The target is an HNH endonuclease from bacteria, a member of a family of enzymes that cut nucleic acids, and the sequence shown may be only one domain of it. The binder is a small helical protein of 72 residues. Both are given here in full.

Target sequence: MDSIIENEINKDPSLTNTEREQLIKSRVGQGKFRESLIKYWKKCSITGCGKVDTLRASHIKPWKDSNHNERLDVFNGLLLTPNLDVLFDKGLISFDKFGGIIVSKDLTKVDLNALGISKSIKIDLAPEHEKYMSWHRENIYCSG

Starting binder sequence: SNLSERERILDEMIRAVLEVRRLVRQAEAEGRPEAGALNDLFEQMHAPAINNDLHARDPVLAMRDEARRLFQ

Predicted starting complex, target first:
Amino acid sequence: MDSIIENEINKDPSLTNTEREQLIKSRVGQGKFRESLIKYWKKCSITGCGKVDTLRASHIKPWKDSNHNERLDVFNGLLLTPNLDVLFDKGLISFDKFGGIIVSKDLTKVDLNALGISKSIKIDLAPEHEKYMSWHRENIYCSG
Amino acid sequence: SNLSERERILDEMIRAVLEVRRLVRQAEAEGRPEAGALNDLFEQMHAPAINNDLHARDPVLAMRDEARRLFQ
């Protein structure tokens, strides 16, 4: 089923075919990825919040750094509350290979308390997550 | 159906890209001197949209606003 924006892209005569296809791939892939993450996680990967309409589909290895298969891989994603999504995307948090949270020094104790982040957080990572999470630790995470 | 916040942001960026692309076409058809500058803005806006770089929302909207000013 085409979304309203897909119809707008497809009907716009100002675009070249390549420009159109690139926009469609970005928009459709975003929706498919979100659907797969909701099916897999069902709730926030960190907090367990089940109100999925408030959660964001967060790539572990960013879209721009991923190939086509990685962009759609459910193991390349977390389902996160907005504040946790921003922290993860900016490299202020990450996770070790056992799912234990890693927290940047740039987040003070006051910040952590205000955000409700405990250093004892552990998430349920499958082995398939590790290739992406190790990439995130090496390329996005900033210890401070 | 309801769009997620990230889908709404991407759609906003895409619509900005489409608007500027149309301005480029019109400027070229009319022989306007700003056609090249408009095309440069389009290229800078198109890249983050196709790369799903949602942190670029505000810069992309700012480039649309610049394109509107140039076209006037």

The site on the target is built mostly from helices, with a loop at one end and a short stretch of strand at the other. It is chemically mixed. Ile5, Ile9, Leu15 and Leu23 offer hydrophobic surface, Arg27, Arg34 and Arg56 carry positive charge, and Glu8, Asp12, Glu19 and Asp85 carry negative charge. The binder lays its long first helix across much of this surface, while its second helix and the loop after it reach target residues such as Glu19, Gln22, Ser26 and Trp63. The structures and the binding effects described here all come from computation; none has been measured. Each variant is compared with the incumbent, the best design so far, which at the outset is the starting binder.

In the presence of Arg22 to Ile, a mutation on the binder's first helix, binding to the target is predicted to be greatly diminished. In the incumbent, Arg22 packs against target Asp12 and forms a salt bridge with it. Ile22 cannot form that pair, and the model no longer settles on a placement for the binder. The loss of a positive charge opposite an acid is a likely reason. The incumbent stays as it was.

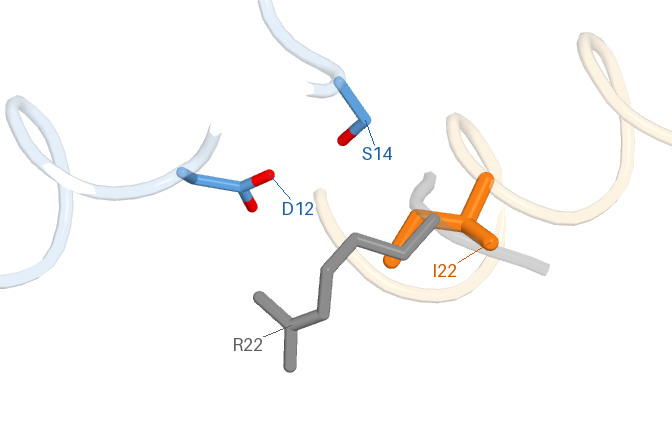
Close-up of Arg22 to Ile, with the old side chain in gray, the new one in orange, and target residues Asp12 and Ser14 in blue. The close-ups each come from a single predicted structure, whose polar contacts are dashed; the text follows the consensus of the predictions, so the two can differ.

For Arg6 to Ala together with Leu18 to Met, both on the first helix, the model expects binding to hold. Arg6 had a salt bridge with target Asp85 but also sat close to target Arg56, a like charge; Ala6 makes only slight contact with target Gln30. Met18 keeps Leu18's contacts with target Glu8, Asp12 and Leu15 and adds Ile9. Losing a mixed set of charge contacts at position 6 may cost little, but the pair cannot show what each mutation does alone. The incumbent is retained.

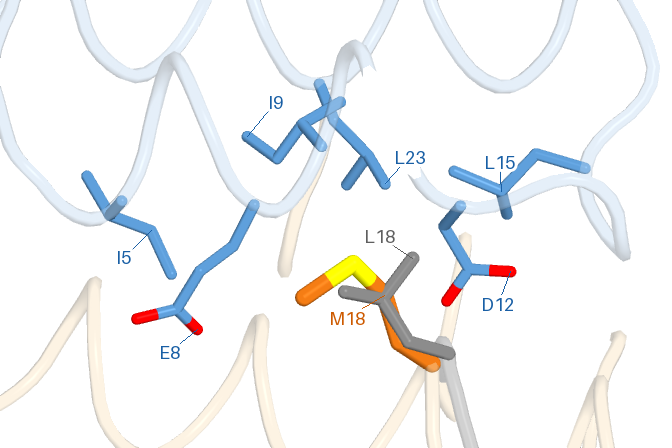
Close-up of Leu18 to Met, with target residues including Glu8, Ile9, Asp12 and Leu15.

As for Arg6 to Asp combined with Leu18 to Arg, the binder is predicted to end up binding far worse. The incumbent has Arg6 between target Arg56 and Asp85, and Leu18 against target Glu8, Asp12 and Leu15. With both changed, the model finds no dependable arrangement of the two proteins, so there are no new contacts to interpret. One mutation reverses a charge and the other puts a charge where a hydrophobic side chain was; this variant cannot say which matters. The incumbent does not change.

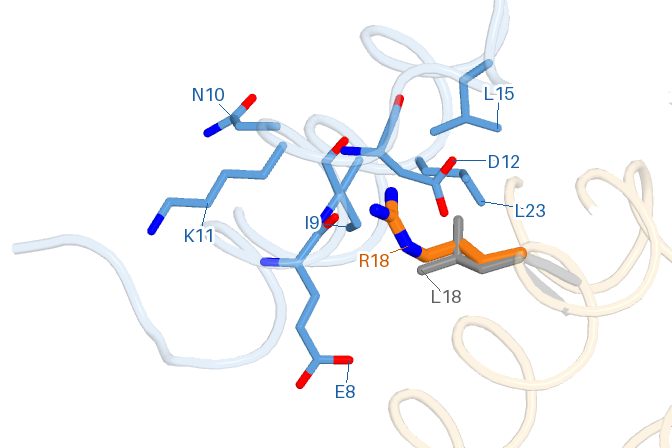
Close-up of Leu18 to Arg, with the variant laid onto the earlier design's pose and target residues including Glu8, Asp12 and Leu15.

In the presence of Glu7 to Lys and Arg21 to Glu, binding to the target is predicted to be greatly diminished. Glu7 forms a salt bridge with target Arg27, and Arg21 forms one with target Glu19 while its side chain also hydrogen-bonds to the backbone of target Ser14. The two mutations set like charges against both partners, and the predicted complex loses its definition. Repulsion is a reasonable inference, though the two positions are not separated here. The incumbent stands.

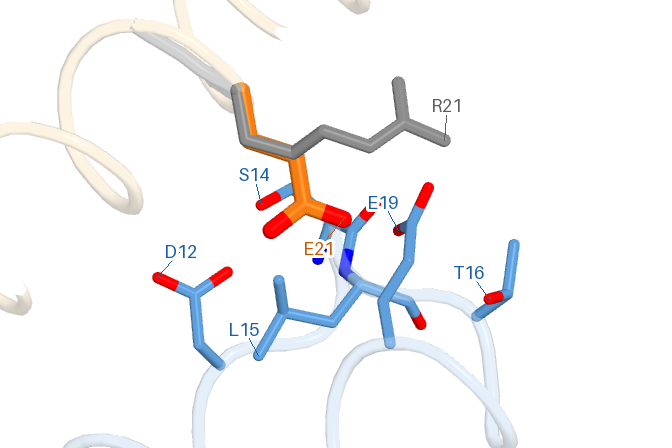
Close-up of Arg21 to Glu, with the variant laid onto the earlier design's pose and target residues including Ser14, Leu15 and Glu19.

For Glu7 to Leu with Arg21 to Ala, the model expects binding to fall sharply. The same two positions are changed, this time to uncharged side chains. Neither Leu7 nor Ala21 can form the salt bridges that Glu7 and Arg21 make with target Arg27 and Glu19, and again no reliable complex emerges. Losing the charge pairing may be enough to do harm, even without repulsion, but the share of each mutation stays unknown. The incumbent is kept.

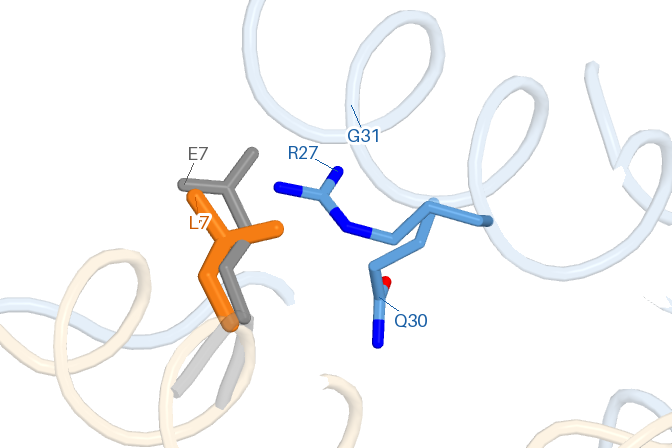
Close-up of Glu7 to Leu, with the variant laid onto the earlier design's pose and target residues Arg27, Gln30 and Gly31.

As for Phe42 to Leu, on the second helix, the binder is predicted to end up binding far worse. Phe42 packs against target Glu19, whereas Leu42 has no lasting contact with the target. Losses also appear elsewhere: binder Arg21 no longer hydrogen-bonds to the backbone of target Ser14, and binder Asn52 gives up its hydrogen bonds to target Ser26. The smaller, non-aromatic side chain probably fills this spot less well. The incumbent remains in place.

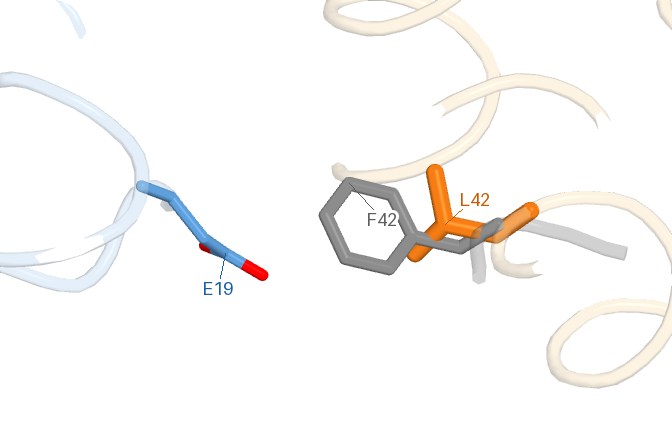
Close-up of Phe42 to Leu, with target residue Glu19.

In the presence of Leu18 to Phe, binding to the target is predicted to be greatly diminished. Leu18 packs against target Glu8, Asp12 and Leu15. Phe18 is also hydrophobic, yet the model cannot place the binder with confidence. Since Met18 was tolerated alongside Arg6 to Ala, the difficulty may be the bulk of the aromatic ring rather than any change in polarity. The incumbent carries on with Leu18.

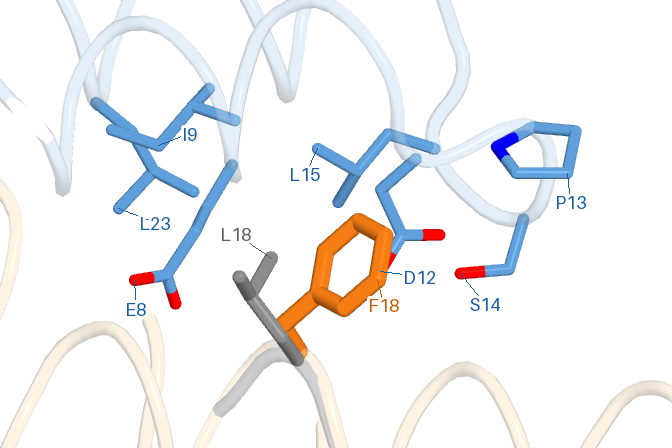
Close-up of Leu18 to Phe, with the variant laid onto the earlier design's pose and target residues including Glu8, Asp12 and Leu15.

For Asp11 to Arg and Ile50 to Arg, one on each helix, the model expects binding to fall sharply. Asp11 packs on target Ile5 and forms a salt bridge with target Arg27. Ile50 packs on target Gln22 and Leu23, and its backbone hydrogen-bonds to target Trp63. Arg11 would bring a like charge to target Arg27, and Arg50 replaces a hydrophobic side chain with a charged one. Either could be harmful, and with no trustworthy pose the two cannot be told apart. The incumbent is unaltered.

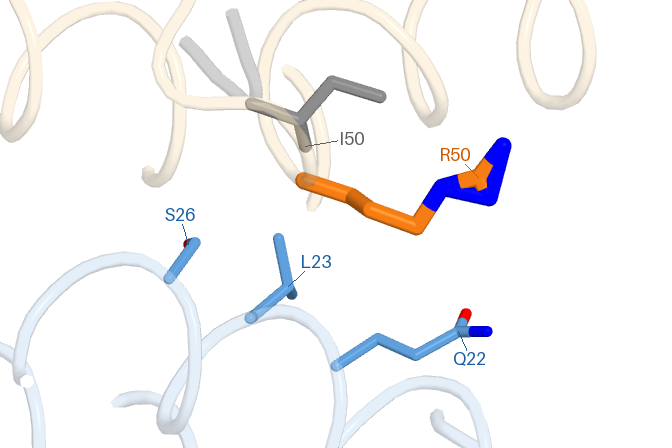
Close-up of Ile50 to Arg, with target residues Gln22, Leu23 and Ser26.

As for Glu7 to Asp, the binder is predicted to end up binding worse, a clear drop but not a collapse. Asp7 still packs on target Arg27 and still forms the salt bridge, just as Glu7 does, so the contacts do not explain the result. Asp is shorter than Glu, and a less comfortable reach is one possible cause. The incumbent keeps Glu7.

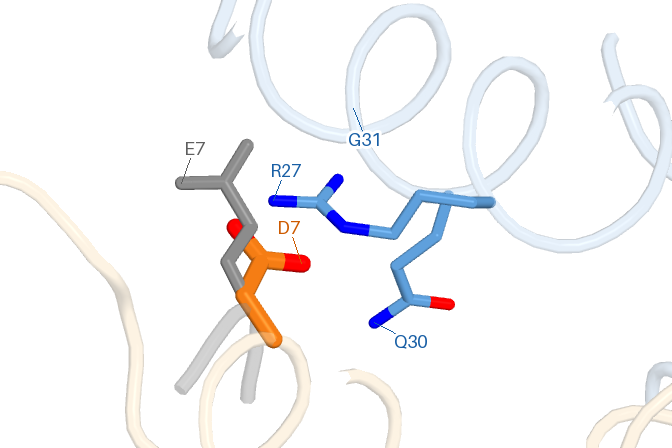
Close-up of Glu7 to Asp, with target residues Arg27, Gln30 and Gly31.

In the presence of Asp11 to Met, binding to the target is predicted to be greatly diminished. Here position 11 is changed alone. Asp11 pairs with target Arg27 and also packs on target Ile5; Met11 could suit the hydrophobic neighbor but cannot pair with the arginine, and the modelled complex becomes uncertain. The missing negative charge is the likely problem. The incumbent is not replaced.

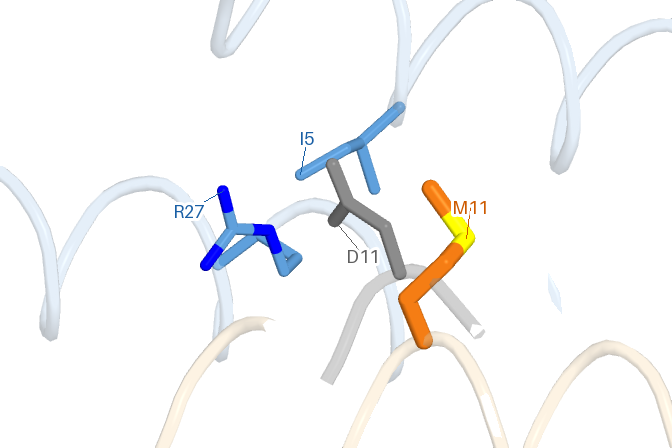
Close-up of Asp11 to Met, with target residues Ile5 and Arg27.

For His46 to Arg and Ile50 to Tyr, both on the second helix, the model expects binding to fall, plainly though not drastically. His46 packs on target Glu19, Gln22 and Leu23, while Arg46 only grazes the first two. Tyr50 keeps its packing on target Gln22 but not on Leu23. Binder Asn52 also loses its hydrogen bonds to target Ser26. Poorer packing fits the decline, but the mutations came together and neither can be singled out. The incumbent holds its place.

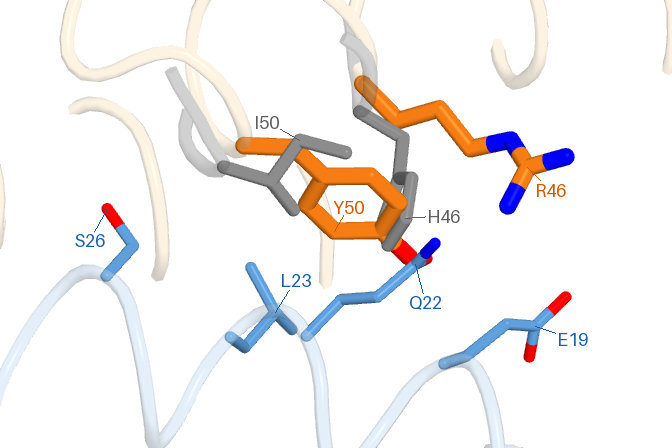
Close-up of His46 to Arg and Ile50 to Tyr, with target residues Glu19, Gln22, Leu23 and Ser26.

As for Leu10 to Thr and Asp11 to His, neighbors on the first helix, the binder is predicted to end up binding far worse. Leu10 packs on target Arg27, and Asp11 forms a salt bridge with the same residue. Thr10 is smaller and more polar, His11 lacks the negative charge, and the model offers no firm pose. Asp11 to Met alone already brought a large predicted loss, so His11 may account for much of this one, leaving the effect of Thr10 open. The incumbent is still the starting binder.

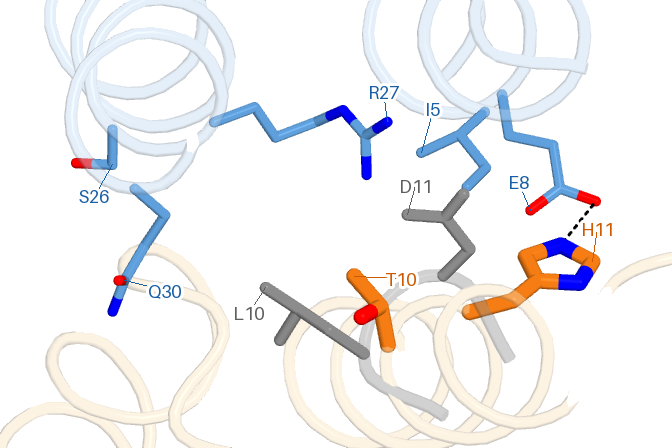
Close-up of Leu10 to Thr and Asp11 to His, with target residues including Ile5, Arg27 and Gln30.

In the presence of Arg6 to Asp, binding to the target is predicted to be greatly enhanced. Where Arg6 faced target Arg56 with a like charge, Asp6 forms salt bridges with target Arg34 and Arg56, and its side chain hydrogen-bonds to the backbone of target Ala57. The pairing with target Asp85 goes, as does binder Glu5's salt bridge with Arg56. An acid among arginines is a natural explanation for the gain. It also suggests that Leu18 to Arg was the damaging half of the earlier pair. This variant becomes the incumbent.

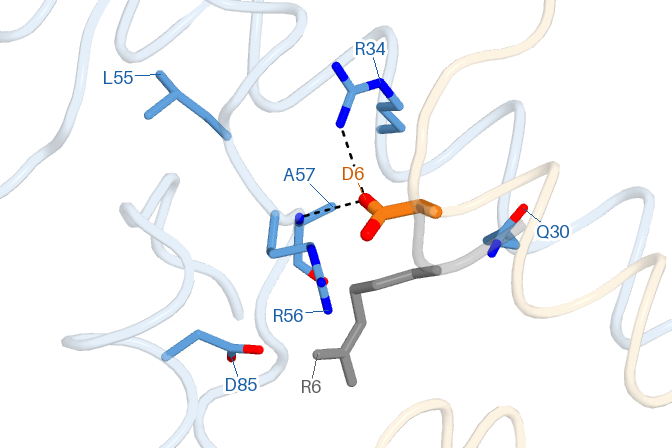
Close-up of Arg6 to Asp, with target residues including Arg34, Arg56, Ala57 and Asp85.

For Leu10 to Phe, tried on the new incumbent, the model expects binding to hold. Leu10 now packs on target Arg27 and Gln30, and Phe10 keeps both while adding Ser26. Binder Glu5 regains a salt bridge with target Arg56, but binder Asn52 loses its hydrogen bonds to target Ser26. These gains and losses may roughly cancel. The incumbent keeps Leu10.

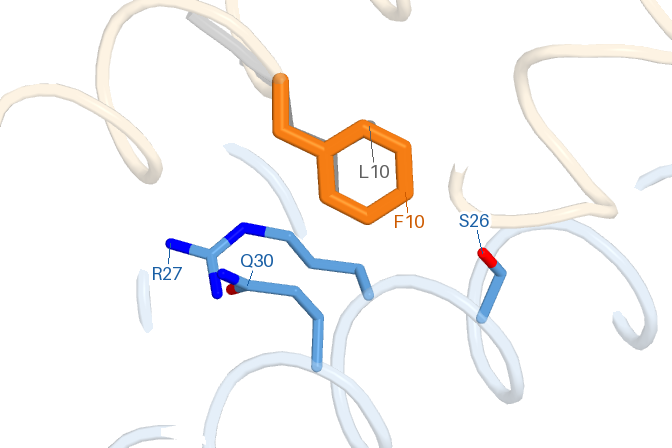
Close-up of Leu10 to Phe, with target residues Ser26, Arg27 and Gln30.

As for Glu7 to Lys, now without any change at Arg21, the binder is predicted to end up binding worse, by a plain margin. Glu7's salt bridge with target Arg27 disappears, and Lys7 pairs with target Asp2 instead. The new partner does not appear to make up for the old one, probably because a positive side chain is poorly suited to a place beside Arg27. The incumbent is unchanged.

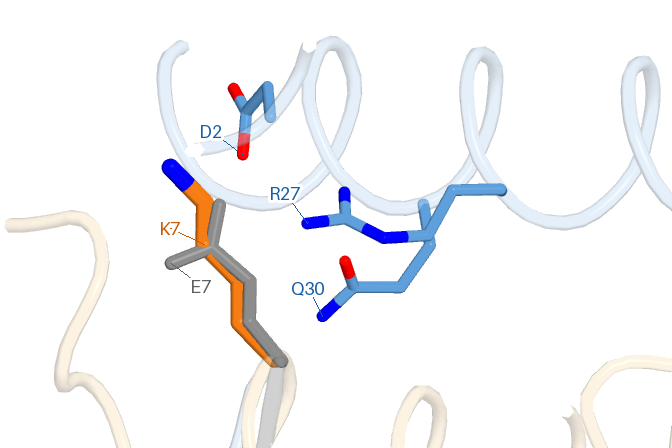
Close-up of Glu7 to Lys, with target residues Asp2, Arg27 and Gln30.

In the presence of Glu5 to Ile and His46 to Phe, binding to the target is predicted to be enhanced, a plain gain. Glu5 made only light contact with target Asp53 and Arg56, whereas Ile5 packs on Arg56. Phe46 packs on target Glu19, Gln22 and Leu23, the same three residues that His46 touched. More hydrophobic side chains at both places may help, but the contacts do not reveal how the gain is shared. This variant is carried forward as the incumbent.

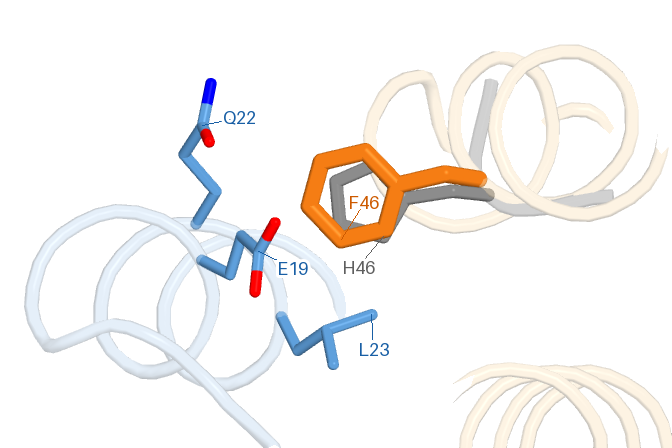
Close-up of His46 to Phe, with target residues Glu19, Gln22 and Leu23.

For Leu18 to Met with Leu54 to Phe, the model expects binding to hold. Met18 again keeps the contacts of Leu18 and adds target Ile9. Phe54 packs on target Arg56 and Asp85, which Leu54 did not. Against that, binder Asp6 loses its salt bridge with target Arg56, and binder Leu10 no longer packs on target Arg27. Such an exchange could leave little net change. The incumbent stays.

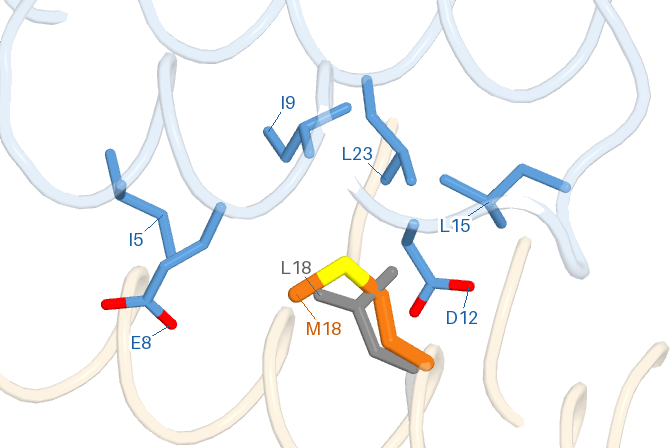
Close-up of Leu18 to Met, with target residues including Glu8, Ile9, Asp12 and Leu15.

The best design overall is therefore the incumbent that carries Glu5 to Ile, Arg6 to Asp and His46 to Phe. It is predicted to bind far better than the starting binder, and its modelled interface is confident.

Final binder sequence: SNLSIDERILDEMIRAVLEVRRLVRQAEAEGRPEAGALNDLFEQMFAPAINNDLHARDPVLAMRDEARRLFQ

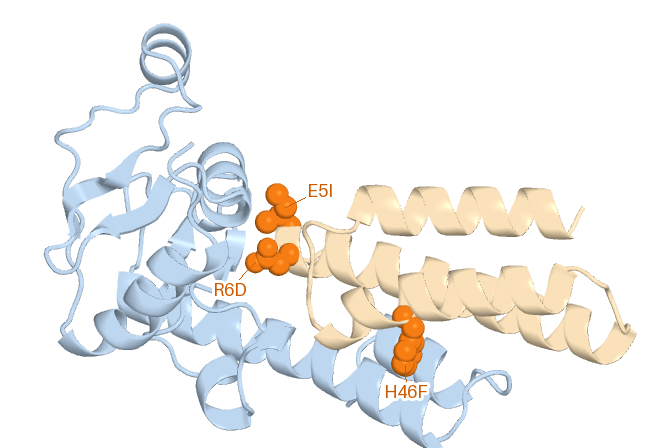
The whole final complex, with the target in pale blue, the binder in pale orange, and the side chains that differ from the start as orange spheres.

Taken together, the predictions favor a binder whose charges answer those of the target. On the first helix, the target's arginines call for acids. Asp6 suits Arg34 and Arg56, and it is the clearest single improvement. Glu7 suits Arg27 better than either the shorter Asp or the positively charged Lys. Asp11, facing the same arginine, should stay acidic: Met alone brings a large predicted loss, and Arg and His fare badly in pairs. Farther along, Arg22 should remain positive opposite target Asp12. Arg21 sits well beside target Glu19, but it was changed only together with Glu7, so its own weight is uncertain.

Between these charges the target wants hydrophobic side chains of the right size. Position 18 favors Leu, accepts Met in two different pairs, and rejects Phe; Arg there is probably harmful too. Position 10 takes Leu or Phe about equally well, while Thr was seen only beside a damaging change. On the second helix, Phe42 should stay aromatic, since Leu is predicted to be much weaker. Phe46 and Ile5 are favored as a pair, without proof that both are needed. Ile50 is best left alone, although its replacements, Arg and Tyr, were never tested singly.

What to avoid is a positive side chain facing Arg27 or Arg56, the loss of an acid that pairs with Arg27, and a bulky ring at position 18. A preserved contact is no guarantee either, as Glu7 to Asp shows: the salt bridge can survive while predicted binding still falls.